User: A tyrosine on a beta strand marks this site on the target, a winged helix DNA-binding domain-containing protein.

The target sequence is: MHEPRFDPVIHAPARLRICAIAAASSYVEFGELQTRLDLSKSALSKQVAQLTEAGYLSEEYVTRAGRSRLRLALTEDGLQAYRDHVRALKDIIESSAPVEELERPEVSRSDAGSGVE

The starting 94-residue minibinder is: MRELAHELVSAFEKFKDVLEARIKLGAYWVRLRVRSKNVRAIARKLMKIIFDYAKTTPLRVRFRYRGPNILEVFIREENAEEEEEEEEEEEEEQ

How do they meet?

Model: All structures and outcomes here come from computation, not experiment. The binder's first strand pairs with the target's, with Ala21, Ile23 and Leu25 making backbone hydrogen bonds to target Thr63, Tyr61 and Glu59. Binder Glu20 and Arg22 form salt bridges with target Arg64 and Glu60.

From the binder's first helix, His6 and Val9 rest against target Tyr61, Phe12 against Thr63, and Glu13 against Gly66 and Ser68, while Arg2 pairs with Glu59.

User: Would you expect p.His6Phe with p.Val39Pro to help this binder engage?

Model: No, they should hinder engagement. Phenylalanine lacks histidine's hydrogen-bonding nitrogens, and position 6 loses both its bond and its packing with target Tyr61. Position 39 makes no steady contact, but proline could disturb the binder's second helix.

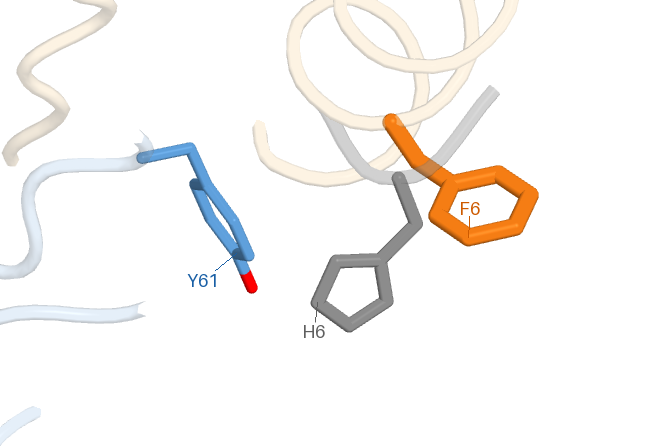
Here p.His6Phe appears beside target Tyr61, with the old side chain gray, the new one orange and target residues blue. The close-ups each come from a single predicted structure, whose polar contacts are dashed; a bond that most other predictions lack is treated as absent in the text.

User: Would I regret ordering p.Glu20Gln with p.Ala21Ile?

Model: Probably; predicted binding gets much worse. Neutral glutamine cannot keep the salt bridge to target Arg64, and isoleucine may crowd the paired strands, but the binder's placement is too uncertain to tell.

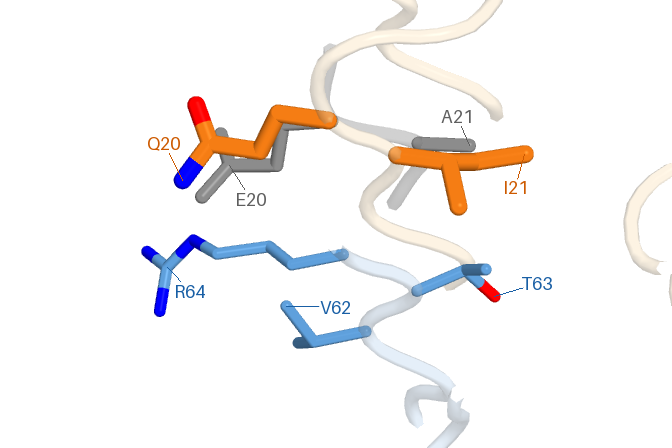
The p.Glu20Gln, p.Ala21Ile variant is laid onto the earlier pose, beside target Val62, Thr63 and Arg64.

User: Is p.Leu19Gly with p.Ala21Ile a gain or a loss?

Model: A large predicted loss. Ile21 keeps the backbone bond to target Thr63, but binder Phe12 loses its packing there. Extra bulk may displace the ring, while glycine, at the interface's fringe, may loosen the strand.

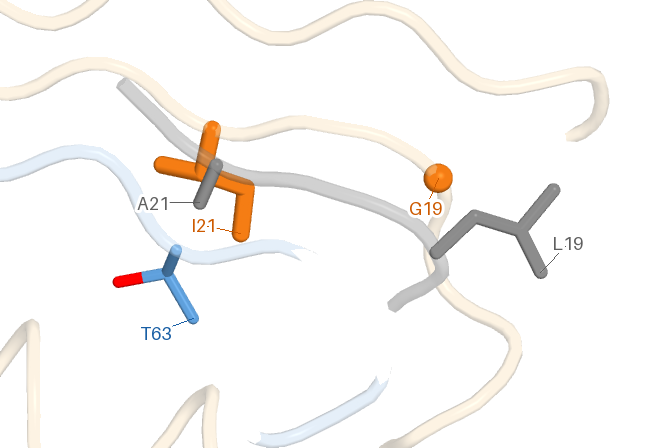
Mutations p.Ala21Ile and p.Leu19Gly are shown with target Thr63.

User: Should I prioritize p.Ile23Val?

Model: Yes, predicted binding rises, and this becomes the working design. Valine, one carbon smaller, keeps the backbone bond to target Tyr61, while binder Lys24 and Ala27 gain contact with target Glu60 and Glu53. The smaller side chain may let the strand settle better.

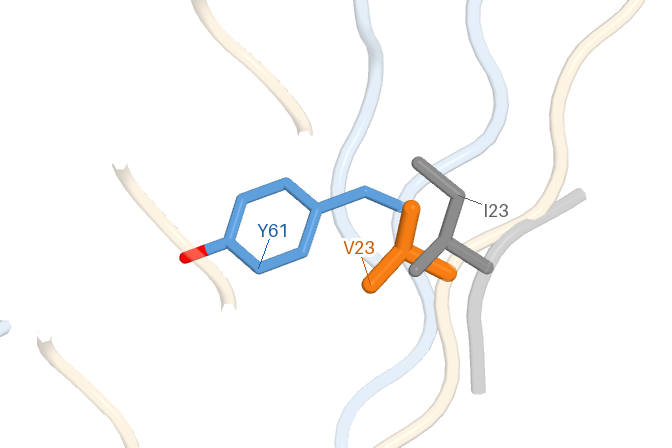
Mutation p.Ile23Val is shown with target Tyr61.

User: Does p.Ala21Asn with p.Ala27Arg give the target a stronger partner than the working design?

Model: No, a weaker one is predicted. The binder sits differently, without position 21's backbone bond to target Thr63 or loop position 27's contact with target Glu53. Either larger side chain could be responsible.

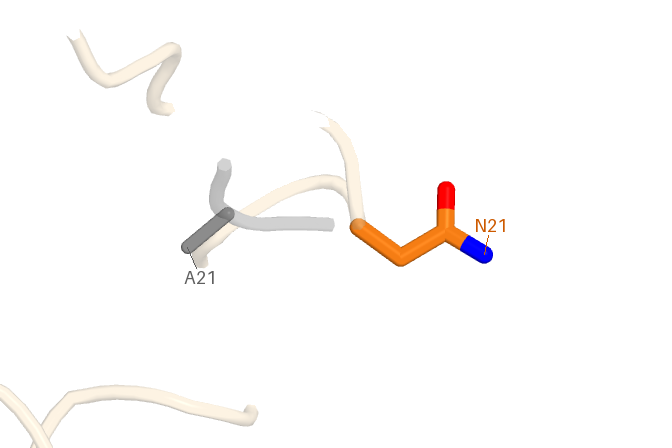
Mutation p.Ala21Asn is shown with the old binder laid onto the new pose.

User: Would you expect p.Arg22Ser with p.Gly26Arg to help?

Model: Yes, they should help greatly, and both join the working design. Where glycine only grazes the target, Arg26 on the strand hydrogen-bonds to target Ser58 and lies against it and Thr75. Ser22 still touches target Glu60, giving up the salt bridge but also removing a positive charge near target Arg71. Either mutation could contribute.

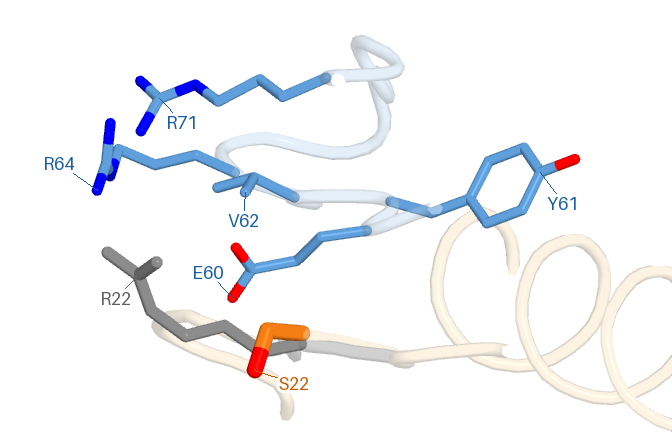
Mutation p.Arg22Ser is shown among target Glu60, Tyr61, Val62, Arg64 and Arg71.

User: Is p.Lys16Pro with p.Ser22Arg something I'd regret ordering?

Model: Not really; predicted binding is about unchanged, so the working design stays. Loop position 16 has no steady contact either way. Arg22 regains its bridge to target Glu60, perhaps offset by repulsion from Arg71. This suggests that Arg26 drives the previous gain, though the proline clouds the comparison.

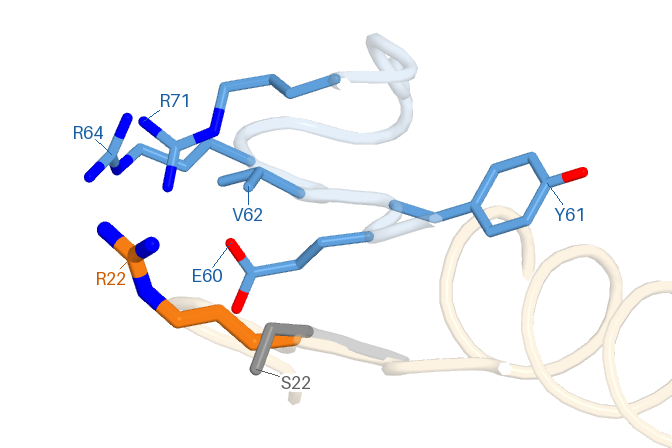
Mutation p.Ser22Arg is shown among target Glu60, Tyr61, Val62, Arg64 and Arg71.

User: Is p.Val23Met a gain or a loss for binding?

Model: A predicted loss. Methionine keeps the backbone bond and adds packing against target Tyr61, but binder Ser22 loses touch with target Glu60. A longer side chain may disturb the strand's seating.

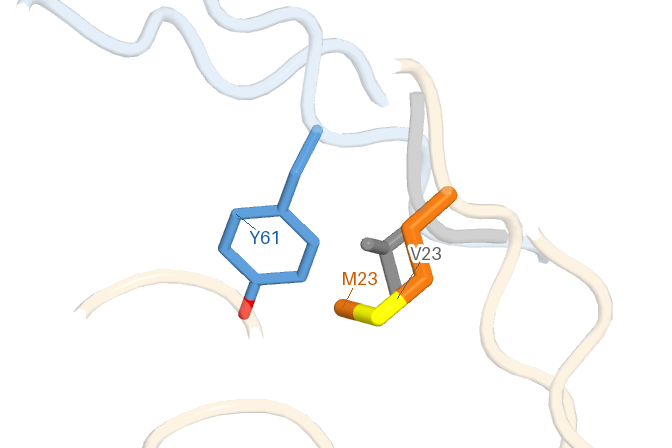
Mutation p.Val23Met appears beside target Tyr61.

User: Should I prioritize p.Glu13Asn with p.Ala27Leu?

Model: No, predicted binding falls sharply. The shorter, neutral Asn13 still hydrogen-bonds to target Ser68 but no longer nestles against it or Gly66. Leu27 adds contact with target Gly55. Lost reach at position 13 is a plausible cause, though not isolated.

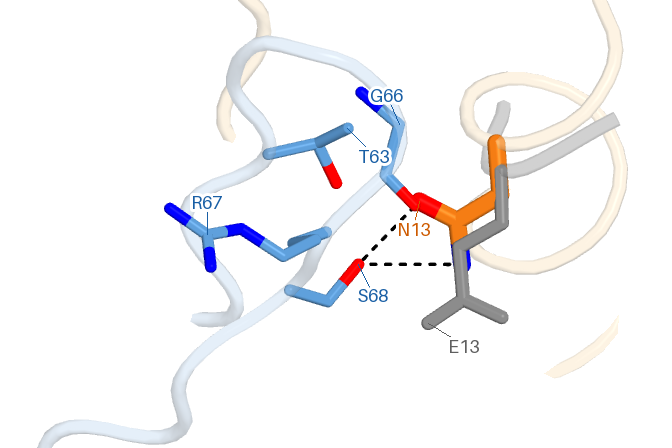
Mutation p.Glu13Asn appears with target Thr63, Gly66, Arg67 and Ser68.

User: Does p.Glu13Pro with p.Ala27Lys make a stronger partner?

Model: No, a weaker one is expected. Proline loses the hydrogen bond to target Ser68 and may distort the helix, as neighbouring Phe12 leaves target Thr63. Lys27 touches target Gly55 as well as Glu53, but this and other new contacts apparently cannot compensate.

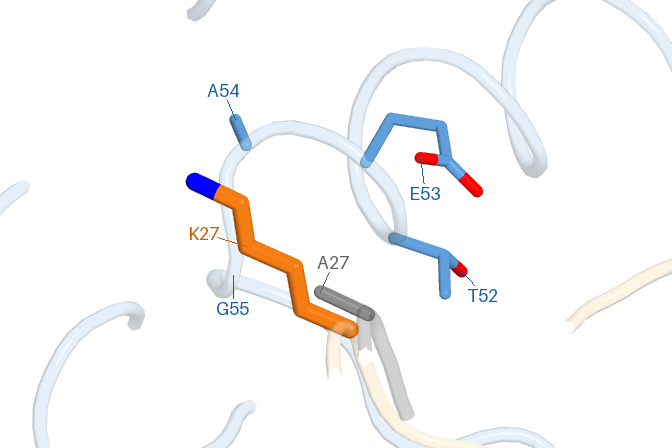
Mutation p.Ala27Lys appears with target Thr52, Glu53, Ala54 and Gly55.

User: Would you expect p.Arg2Glu with p.Glu20Lys to aid engagement?

Model: No, they should hinder it severely. The salt bridges to target Glu59 and Arg64 vanish, and the pose changes. Both reversals would put like charges together in the original arrangement, which probably disfavors it.

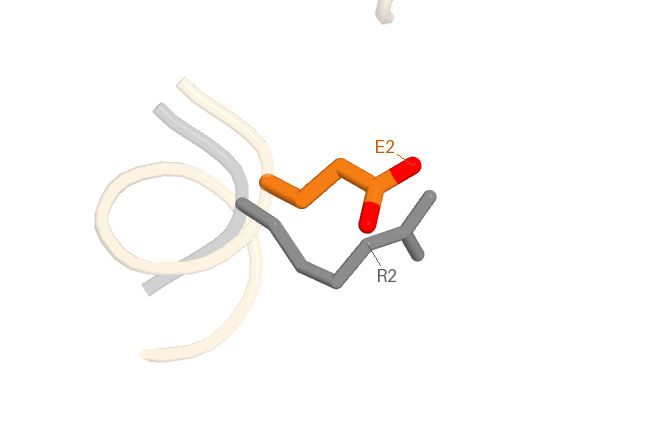
Mutation p.Arg2Glu is shown with the old binder superimposed on the new pose.

User: Would I regret ordering p.Phe12Asn?

Model: Probably; modelled binding gets much worse. Small, polar asparagine loses the ring's contact with target Thr63, and the binder shifts. The ring may help brace the helix against the paired strands.

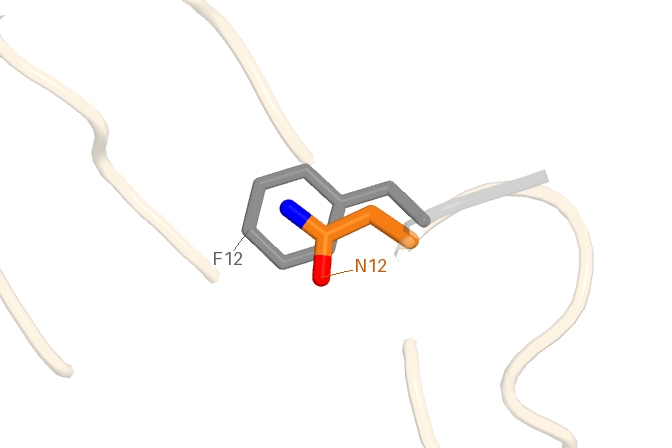
Mutation p.Phe12Asn is shown with the old binder laid onto the new pose.

User: Is the p.Val9Arg variant a gain or a loss?

Model: A large predicted loss. Contact with target Tyr61 disappears and the binder docks differently. A long, charged side chain probably cannot fit where compact, nonpolar valine meets the ring.

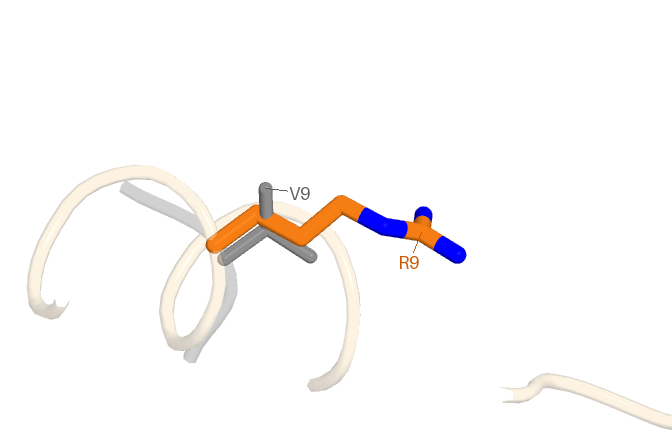
Mutation p.Val9Arg appears with the old binder overlaid on the new pose.

User: Should p.Leu19Arg with p.Glu20Leu be a priority?

Model: No, predicted binding drops steeply. The pose changes, leaving neither residue in steady contact. Leucine cannot replace the salt bridge to target Arg64, and Arg19 might repel that same residue.

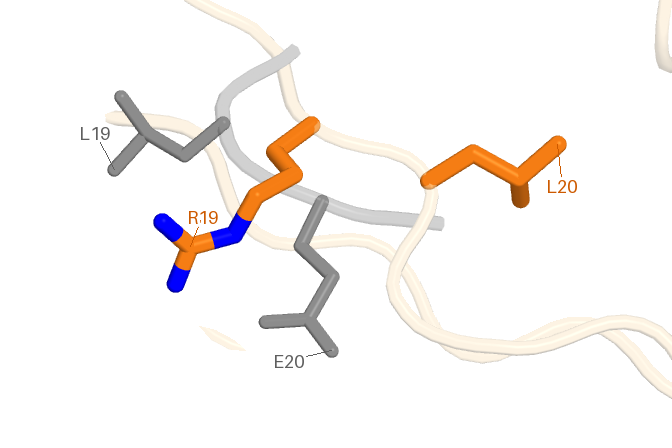
Mutations p.Glu20Leu and p.Leu19Arg appear with the old binder laid onto the new pose.

User: Does p.Val23Ile give the target a stronger partner?

Model: No, a weaker one is predicted. The backbone bond to target Tyr61 persists, so the contacts don't explain it, but the result matches the earlier preference for valine.

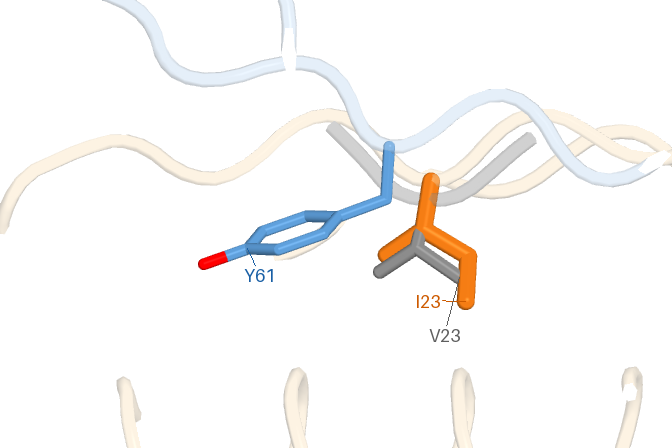
Mutation p.Val23Ile appears beside target Tyr61.

User: Would you expect p.Ser22Glu to help?

Model: No, it should hinder engagement. Serine's contact with target Glu60 gives way to two neighbouring negative charges, which likely repel.

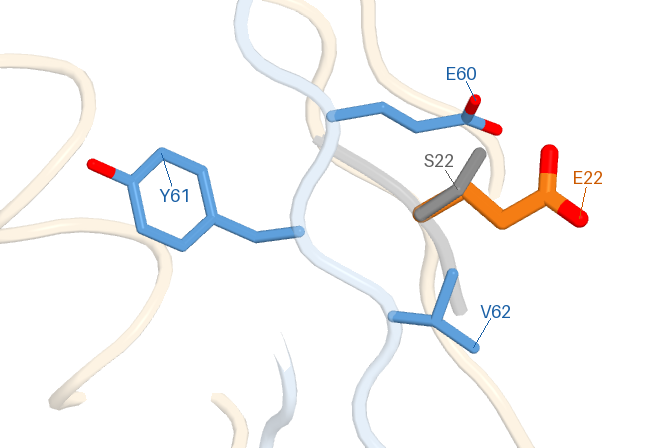
Mutation p.Ser22Glu is shown with target Glu60, Tyr61 and Val62.

User: Would I regret ordering p.Glu13Asp with p.Arg26Val?

Model: Probably; predicted binding is far worse. Asp13 keeps the charge and the bond to target Ser68 but loses glutamate's packing. Val26 still touches target Ser58, without the hydrogen bond or the Thr75 contact. Both replacements may simply be too short.

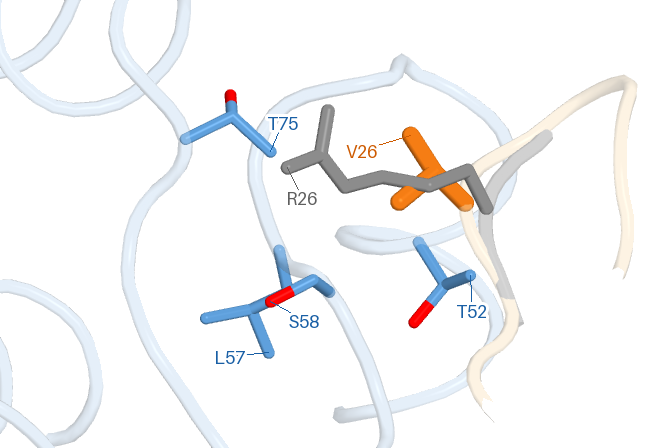
Mutation p.Arg26Val is shown with target Thr52, Leu57, Ser58 and Thr75.

User: Is p.Val9Lys with p.Lys24Asp a gain or a loss?

Model: A large computed loss. The binder moves, and neither residue holds a contact. Lysine puts charge where valine meets target Tyr61, while aspartate on the strand would approach target Glu59 and Glu60. Either could be unfavorable.

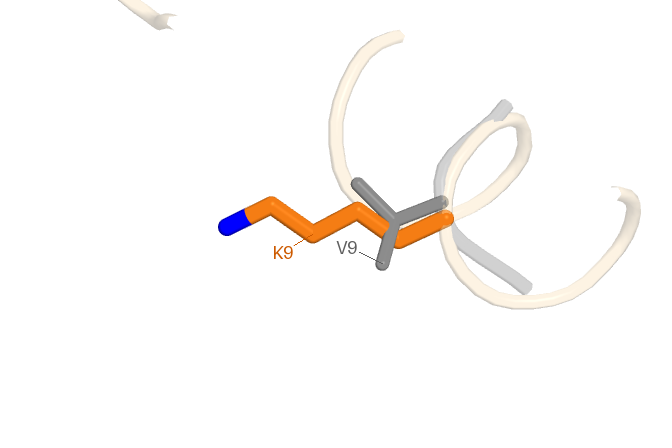
Mutation p.Val9Lys appears with the old binder superimposed on the new pose.

User: Should I prioritize p.Ala21Thr?

Model: No, predicted binding falls. Threonine adds a hydrogen bond to target Thr63 alongside the backbone one, yet binder Phe12 and Glu13 lose their packing against the target. As with isoleucine here, a branched side chain may push the helix aside.

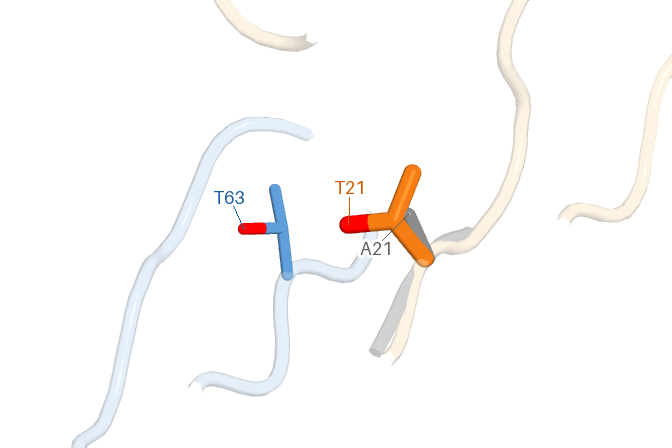
Mutation p.Ala21Thr appears beside target Thr63.

User: Which design comes out best, and what does this target want?

Model: The best carries p.Arg22Ser, p.Ile23Val and p.Gly26Arg. It is predicted to bind far better than the start, with a confidently modelled interface.

Its sequence is: MRELAHELVSAFEKFKDVLEASVKLRAYWVRLRVRSKNVRAIARKLMKIIFDYAKTTPLRVRFRYRGPNILEVFIREENAEEEEEEEEEEEEEQ

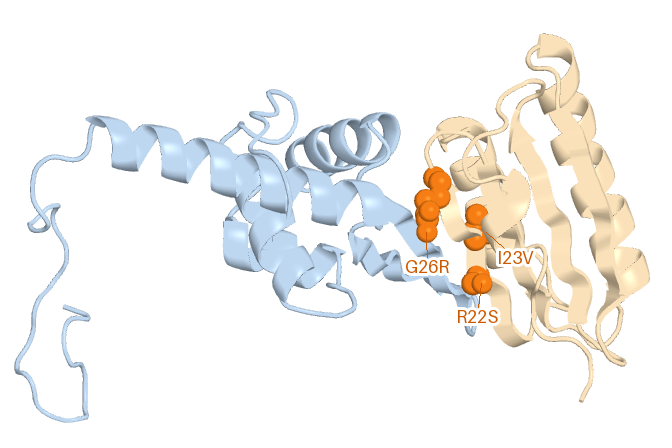
The final complex shows the target in pale blue and the binder in pale orange, with side chains that differ from the start as orange spheres.

The predictions favor a binder strand whose positions 21, 23 and 25 pair with the backbone of target Thr63, Tyr61 and Glu59, with small alanine at 21 and valine at 23. At the strand's ends, they favor acidic Glu20 facing target Arg64 and long Arg26 reaching target Ser58 and Thr75, though both are judged from paired mutations. Position 22 appears to accept serine or arginine.

On the binder's helix, they favor keeping Arg2 near target Glu59, hydrogen-bonding His6 and nonpolar Val9 at Tyr61, aromatic Phe12 at Thr63, and the full reach of Glu13 toward Gly66 and Ser68.

They argue against reversing the salt-bridge charges, putting charge at 9, placing an acid opposite target Glu60, and enlarging 21 or 23, where even an added contact can come at the expense of packing elsewhere.